Designing a nanobody against a bacterial CULT domain protein

The target is a bacterial protein containing a CULT domain, the fold best known as the thalidomide-binding part of cereblon. The site of interest is made of beta strands and neighbouring loops, with many aromatic side chains among them. The binder is a nanobody, a single antibody domain of 125 residues whose three variable loops are called CDR1, CDR2 and CDR3. All structures and binding effects described here are computed rather than measured, so they may be mistaken.

Target sequence: MHTKRGSFCAGAGGNGKNAFHCFFCGLAITSSDRFTTISHSNIHCFTNPSGLRCEIYTFSSCPGAIPYGQPTDEHSWFPEFRWSLALCRQCKNHLGWHYTSISKLSKPRGFWGLLSYHLRTR

Starting nanobody sequence: DVQLVESGGGLVQPGGSLRLSCAASGRTLSTYAMGWFRQAPGKEREFVVAILPDGSTSDAVSLEGRFTISRDNAKNTVYLQINSLRPEDTAVYYCASGHLLYYPSGRVVFTVRYWGQGTLVTVSS

Predicted complex (target, then binder):
Amino acid sequence: MHTKRGSFCAGAGGNGKNAFHCFFCGLAITSSDRFTTISHSNIHCFTNPSGLRCEIYTFSSCPGAIPYGQPTDEHSWFPEFRWSLALCRQCKNHLGWHYTSISKLSKPRGFWGLLSYHLRTR
Amino acid sequence: DVQLVESGGGLVQPGGSLRLSCAASGRTLSTYAMGWFRQAPGKEREFVVAILPDGSTSDAVSLEGRFTISRDNAKNTVYLQINSLRPEDTAVYYCASGHLLYYPSGRVVFTVRYWGQGTLVTVSS
């Protein structure tokens, strides 16, 4: 049964995998069975220098996204990884970042960090 | 293809106000960021302001909030309200559609896919 403040909410332990769609055009981007743990979590919150708060889900694969640009470690929120932009494959809106490991020996070799507010379920 | 047609430019006096319009073809506003750029004589084209399909906006900090973007989805049209006009605002104003890219450094870049033809704004006494 549901509860008070901080109470149980839909989606926390759902009854199946959830598809994540592009907020802007509805293309299926990835799904909850592709969550991957980076630094002990699949959810990360960062604030960039301009004060913008970024809540990021991390995924092992995102078939509906495409990386854009040369990977760089400048201002990377994940120090062992370089980032490139991640765009929706269909509408090209910015969804987040694709990360690739700096070290050839590190695991994972890559992952996707997508902005939660640029995705929607169903 | 997207077509963008600006209108509303003209001659105004310093301190005045002007509203530019950009009519877009098709269903552009529901998918693309829309924005305004300007190019003053002898200068490079510069970003002014943009609006995303979700209604959020981003503007050039140097413009001190004098430039406000809005949209009317039913008319497939975006607007630029320019207040407290100054002589340095004299430029050709371009409507654009494309995508906003947010960088971890805090930098925001408008990647333009389609340009309008431009409308001239002249601020002179």
């Amino acid at each position: 049964m549901h509860t008070k403040r901080g109470s149980f909410c839909a989606g926390a332990g759902g009854n199946g995998k959830n598809a994540f769609h592009c907020f802007f055009c509805g293309l299926a981007i990835t799904s909850s069975d592709r969550f991957t743990t980076i630094s002990h979590s699949n959810i990360h919150c960062f604030t960039n220098p301009s004060g913008l708060r970024c809540e990021i889900y991390t995924f092992s694969s995102c078939p509906g996204a495409i990386p854009y640009g040369q990977p760089t470690d400048e201002h990377s929120w994940f120090p062992e990884f370089r980032w490139s932009l991640a765009l929706c494959r269909q509408c090209k809106n910015h969804l987040g970042w694709h990360y690739t490991s700096i070290s050839k020996l590190s695991k994972p070799r890559g992952f996707w960090g997508l902005l939660s507010y640029h995705l929607r379920t169903r | 293809d997207v077509q963008l047609v600006e209108s509303g430019g003209g001659l105004v006096q310093p301190g005045g106000s002007l509203r530019l319009s950009c009519a877009a073809s098709g269903r552009t506003l529901s998918t693309y960021a829309m924005g305004w750029f300007r190019q003053a004589p002898g200068k490079e084209r510069e970003f002014v302001v943009a609006i995303l399909p979700d209604g959020s906006t981003s503007d050039a900090v140097s413009l001190e909030g004098r430039f406000t973007i809005s949209r009317d989805n039913a008319k497939n049209t975006v607007y630029l309200q320019i207040n407290s006009l100054r002589p340095e605002d004299t430029a050709v104003y371009y409507c654009a559609s494309g995508h906003l890219l947010y960088y971890p450094s805090g930098r925001v870049v408008f990647t333009v896919r389609y340009w309008g033809q431009g409308t001239l704004v002249t601020v002179s006494s």

Residues are numbered sequentially along each chain, not by an antibody numbering scheme. In the starting model, the nanobody's CDR1 meets the target's Asn93, and its CDR2 lies against the target's Phe23 and Phe24. CDR3 reaches the target's stretch from Cys91 to His94, along with Leu52, Leu85 and an aromatic group made up of His75, Trp77, Trp83 and Trp97. Every swap is made in the nanobody, and each variant is built on the best design so far and compared with it.

What happens with L101V, which shortens a CDR3 leucine that rests against the target's Leu85? Predicted affinity decreases. The variant has no reliably modelled position on the target, so its contacts cannot be read. Valine is hydrophobic too, but it is a carbon shorter and branches right beside the backbone, so it may fail to reach Leu85 or may suit the shape of the loop less well.

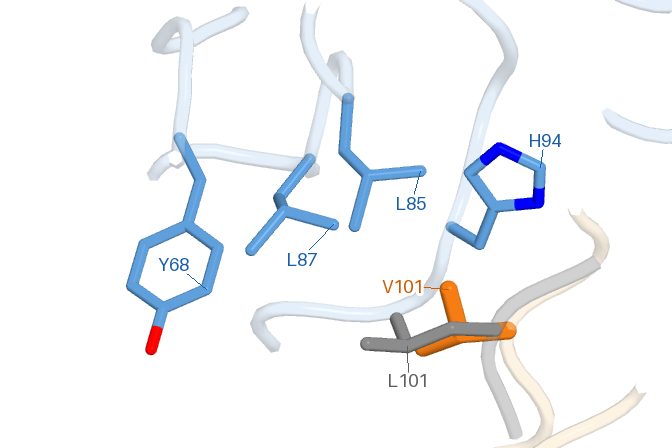
The L101V swap near the target's Leu85, Leu87 and His94, with the old side chain in gray, the new one in orange and target residues in blue. The close-ups each come from a single predicted structure, whose polar contacts are dashed; only those that persist from model to model count as bonds in the text.

The nanobody's Tyr102, also in CDR3, lies against the target's Leu52 and His94, and its backbone forms a hydrogen bond with His94. How does Y102N fare? It is probably a poorer predicted binder, though the result carries some doubt. No dependable arrangement of the complex emerges. Asparagine could in principle keep the backbone bond, but its small amide is likely a poor substitute for a broad ring lying against a leucine and a histidine.

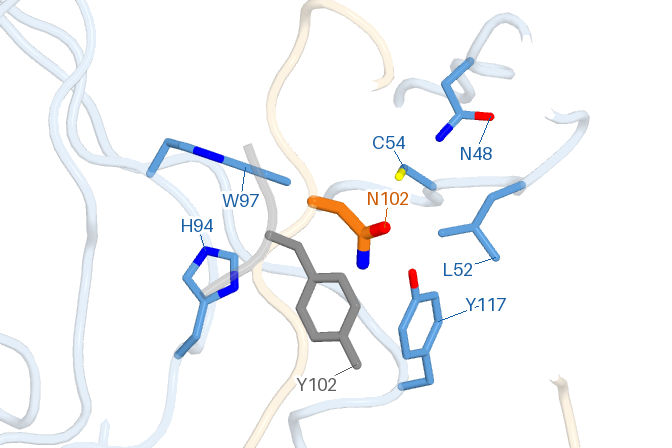
The Y102N swap, with the target's Asn48, Leu52, His94 and Trp97 nearby.

Further along CDR3, Ser105 touches the target's His75. What does an aromatic ring do here, in S105F? The modelled interaction gets weaker, and the nanobody's placement becomes uncertain. Phenylalanine can stack with histidine when there is room, but this serine follows Pro104, which sits among the target's aromatic rings. A bulky neighbour may crowd that fit.

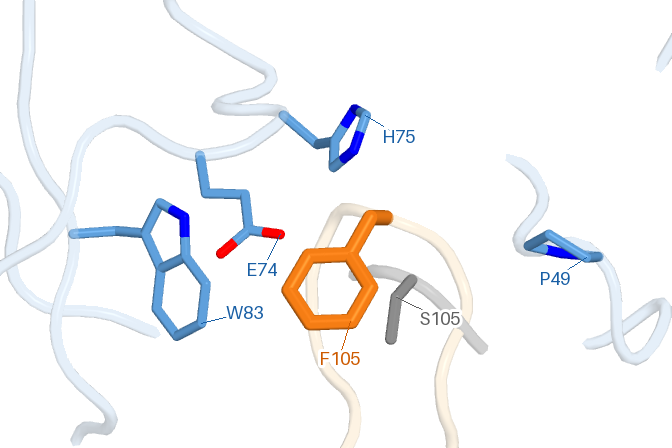
The S105F swap beside the target's Pro49, His75 and Trp83.

What about two CDR3 swaps at once, H99W/S105I? The nanobody's His99 makes a hydrogen bond to the backbone of the target's Cys91 and leans on Lys92 and Asn93, while Ser105 touches the target's His75. This variant is a poorer predicted binder, with no trustworthy model of its contacts. Both new side chains are larger and more hydrophobic than the old ones, so crowding is plausible at either position, and the loss cannot be assigned to one of them.

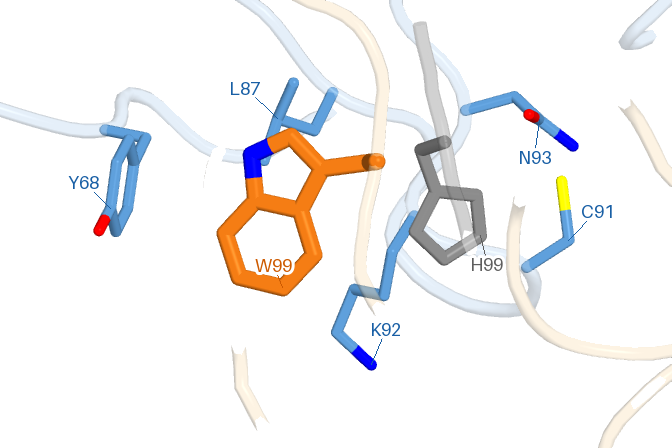
The H99W swap of the H99W/S105I variant, near the target's Cys91, Lys92 and Asn93.

Tyr103 of CDR3 sits against the target's Trp83 and Leu85. What follows when Y103D replaces it with a short acidic residue? Predicted affinity goes down, and the complex does not settle into a clear arrangement. The likely cost is twofold: a ring that covered hydrophobic surface is gone, and a charge that prefers water now faces that surface.

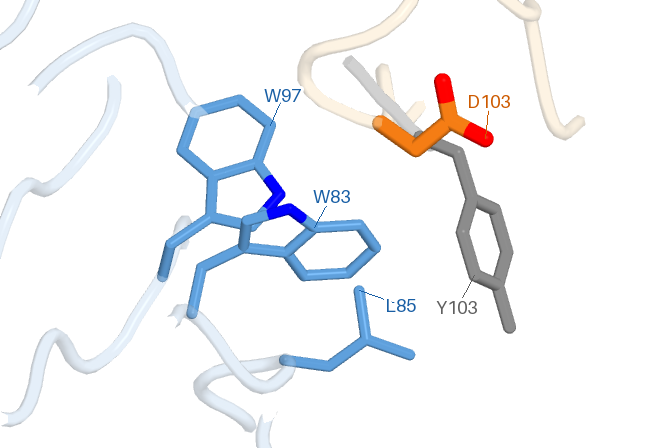
The Y103D swap next to the target's Trp83, Leu85 and Trp97.

How does H99L compare, exchanging the histidine that bonds to the target's Cys91 backbone and contacts Lys92 and Asn93? Predicted affinity is about the same, and the swap is not kept. Leucine still lies against Lys92 and Asn93, but its side chain cannot form the hydrogen bond. Either that bond contributes little, or nonpolar contact, perhaps with the carbon chain of the lysine, makes up for it.

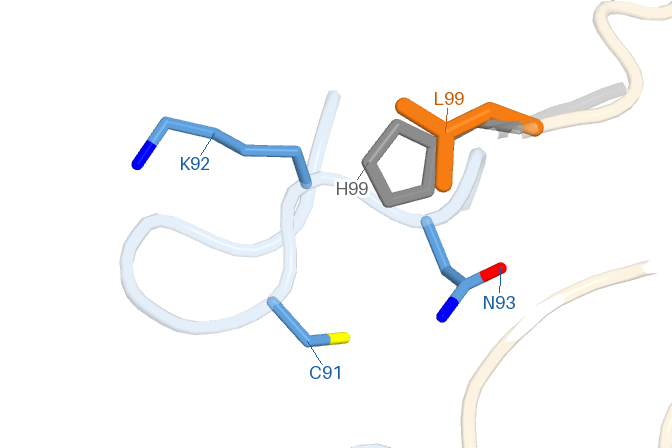
The H99L swap beside the target's Cys91, Lys92 and Asn93.

Back at the nanobody's Tyr102, with its ring against the target's Leu52 and His94 and its backbone bonded to His94, what does Y102T do? The modelled interaction weakens, and no convincing bound structure appears. Threonine offers a hydroxyl, as tyrosine does, but holds it close to the backbone and has no ring. As with asparagine, the missing flat surface is the likely problem.

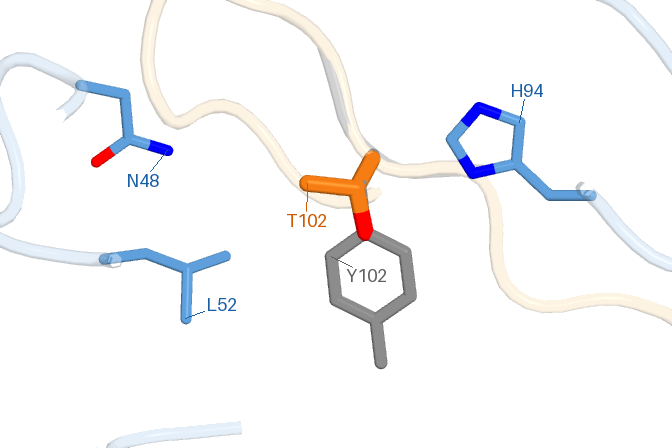
The Y102T swap among the target's Asn48, Leu52 and His94.

And what of Y102R, which presents a long, positively charged side chain to the same target residues, Leu52 and His94? The result is a poorer predicted binder whose position on the target is unresolved. Arginine has plenty of reach, so length alone does not seem to be what this spot needs. Taken together, the three replacements suggest a preference for a rigid, uncharged ring.

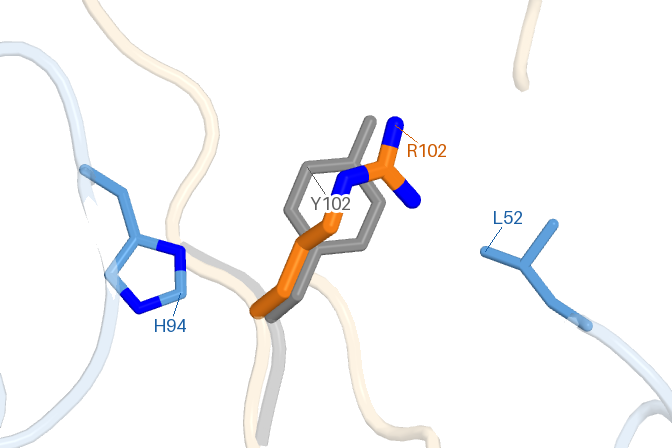
The Y102R swap with the target's Leu52 and His94.

In CDR1, Thr31 meets the target through a backbone hydrogen bond to Asn93. What is the effect of T31H? Predicted affinity is essentially unchanged, so the starting nanobody remains the best design so far. The histidine keeps the backbone bond, touches the target's Phe24 and Cys25, and adds a hydrogen bond to the backbone of Phe24. These additions bring no net gain, possibly because a polar ring must shed water to make them. A richer set of contacts need not mean tighter predicted binding.

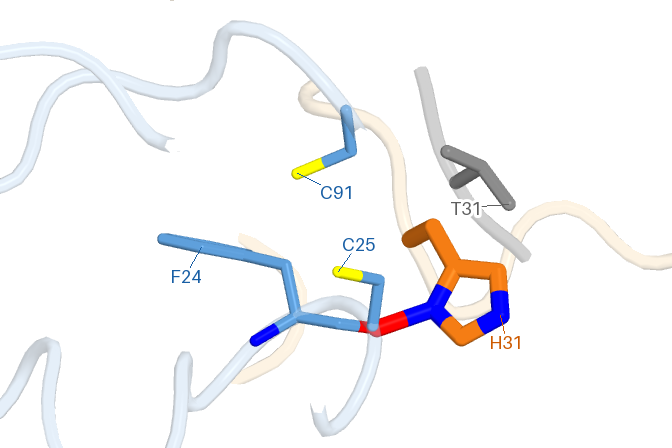
The T31H swap near the target's Phe24, Cys25 and Cys91.

Neither Ser56 in CDR2 nor Arg113 in CDR3 is in steady contact with the target at this stage. What happens when both change, in S56D/R113Q? The modelled interaction becomes weaker, and the binding position is no longer well defined. The old contacts do not explain this. Both swaps make the nanobody more negative, and either could disturb the shape of its loop, but their effects cannot be separated.

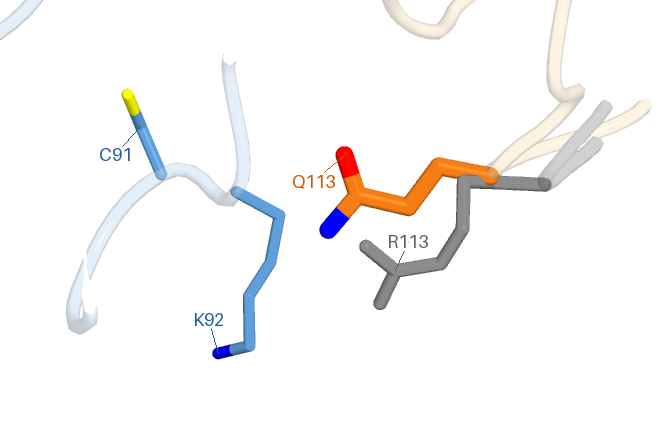
The R113Q swap of the S56D/R113Q variant, with the target's Cys91 and Lys92.

How does the nanobody respond to S105Q, which puts a longer polar side chain where serine touches the target's His75? Predicted affinity falls, again without a dependable picture of the complex. Polar glutamine and aromatic phenylalanine have now each done worse here, as has the pair that included isoleucine. All are larger than serine, which points to a need for a small residue.

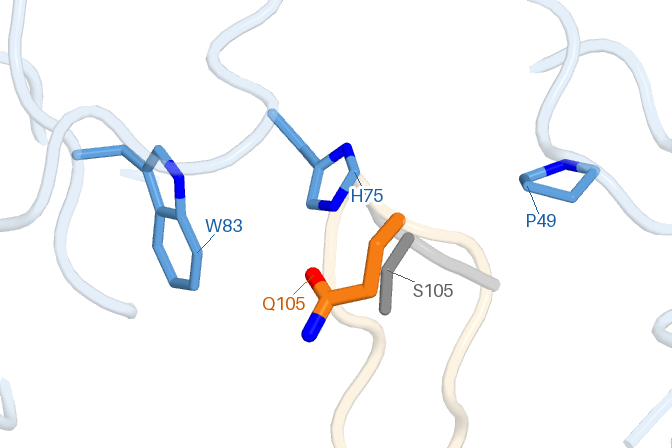
The S105Q swap beside the target's Pro49, His75 and Trp83.

The nanobody has a Leu52 of its own, in CDR2, and it makes no lasting contact with the target. What does L52N bring? Predicted affinity increases, and this variant becomes the best design so far. The asparagine only grazes the target's Phe24 and His118, which is too little to explain the gain by itself. A polar residue may be better suited to this partly open position, or it may help CDR2 take a favorable shape.

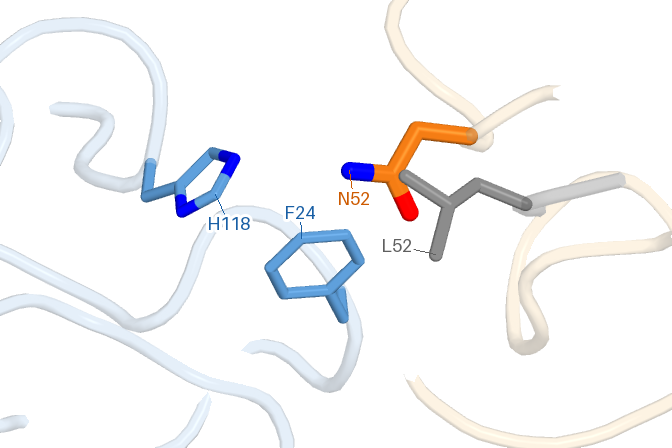
The nanobody's L52N swap near the target's Phe24 and His118.

With Asn52 in place, the nanobody's Tyr102 lies against the target's His94 and makes backbone hydrogen bonds to His94 and Trp97. How does Y102R do in this setting? It is a much poorer predicted binder, and the model cannot place it with any certainty. The change in CDR2 has not made the tyrosine dispensable. Its ring may help hold the CDR3 backbone where those bonds can form, something a flexible, charged side chain would do less well.

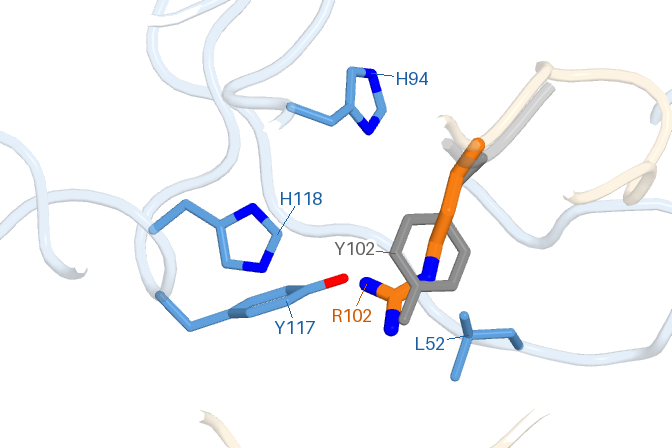
The Y102R swap in the Asn52 design, with the target's Leu52, His94, Tyr117 and His118.

Pro53 in CDR2 rests on the target's Phe24. What comes of P53G, which removes the side chain altogether? The modelled interaction gets much stronger, and the swap is carried forward along with L52N. Glycine just brushes the target's Phe23 and Phe24, and the nanobody's Tyr103 loses its contact with the target's Leu85, so direct contacts do not account for the result. Proline restricts the backbone more than any other residue and glycine the least, so the likely explanation is that CDR2 can now settle into a shape that fits the target better.

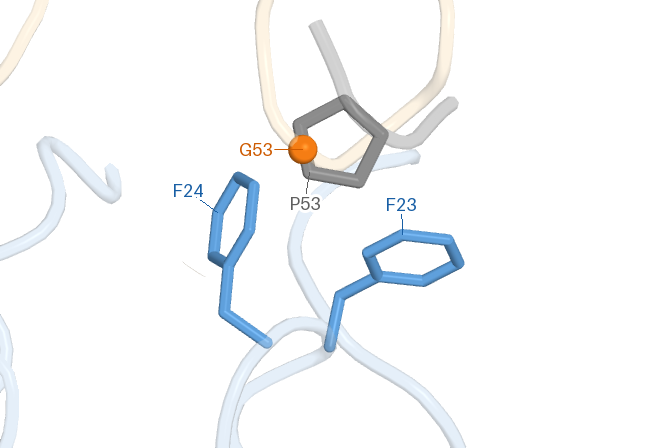
The P53G swap beside the target's Phe23 and Phe24.

In this design the nanobody's Thr31 touches the target's Phe24 and keeps its backbone bond to Asn93, while His99 contacts the target's Lys92 and forms hydrogen bonds to Asn93 and the Cys91 backbone. What does T31I/H99N do? The variant is a better predicted binder, and both swaps are kept. Ile31 retains the backbone bond and now lies against Phe24, Cys25 and Cys91, while Asn99 reproduces the histidine's contacts with a smaller side chain. The nanobody's Tyr103 also regains the target's Leu85. Isoleucine plausibly suits the nonpolar phenylalanine and cysteine patch better than a polar residue does, but neither swap is tested alone, so the credit belongs to the pair.

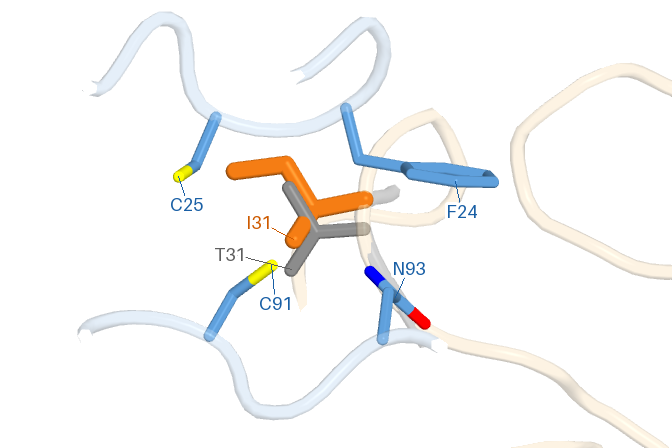
The T31I swap of the T31I/H99N variant, with the target's Phe24, Cys25, Cys91 and Asn93.

The best design overall carries T31I/L52N/P53G/H99N. It is a far better predicted binder than the starting nanobody, and its interface is modelled with confidence.

Final nanobody sequence: DVQLVESGGGLVQPGGSLRLSCAASGRTLSIYAMGWFRQAPGKEREFVVAINGDGSTSDAVSLEGRFTISRDNAKNTVYLQINSLRPEDTAVYYCASGNLLYYPSGRVVFTVRYWGQGTLVTVSS

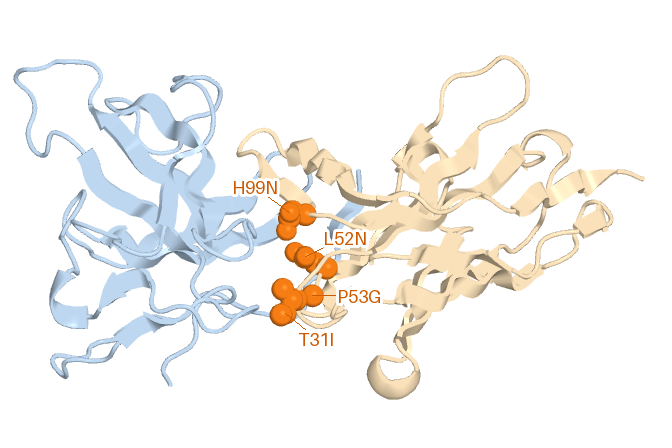
The whole final complex, with the target in pale blue, the nanobody in pale orange and the side chains that differ from the start as orange spheres.

The finished model also engages the beginning of the target chain, which the starting design does not. The nanobody's Thr57 and Asp59 pair backbone to backbone with the target's Lys4 and His2, much as neighbouring beta strands do. Its Ser58 bonds to the target's Thr3, and its Phe47, Ser58, Val61 and Val108 gather around the target's Met1. The nanobody's Asp54 forms a salt bridge with the target's Arg5, bonds to His118 and lies against Phe23 and Phe24, while Ser56 also bonds to Arg5. These contacts cannot be traced to any one swap.

What, then, does this target want from a binder? The predictions favor keeping the heart of CDR3 intact: a full-length hydrophobic residue at 101 for the target's Leu85, a tyrosine ring at 102 against His94 with its backbone free to bond to His94 and Trp97, another ring at 103 over Trp83 and Leu85, and a small residue at 105 beside His75. Pro104 sits among the target's His75, Trp77, Trp83 and Trp97, though its importance is untested. Around this core, the predictions favor a small polar residue at 52 and glycine at 53, near the target's Phe23 and Phe24. They also favor the combination of a hydrophobic isoleucine at 31, facing the target's Phe24, Cys25 and Cys91, with a compact hydrogen-bonding asparagine at the fairly tolerant position 99. They argue against shortening Leu101, trading either CDR3 tyrosine at the interface for a small polar or a charged residue, enlarging Ser105, keeping proline at 53, and assuming that residues outside the contact surface are free to change.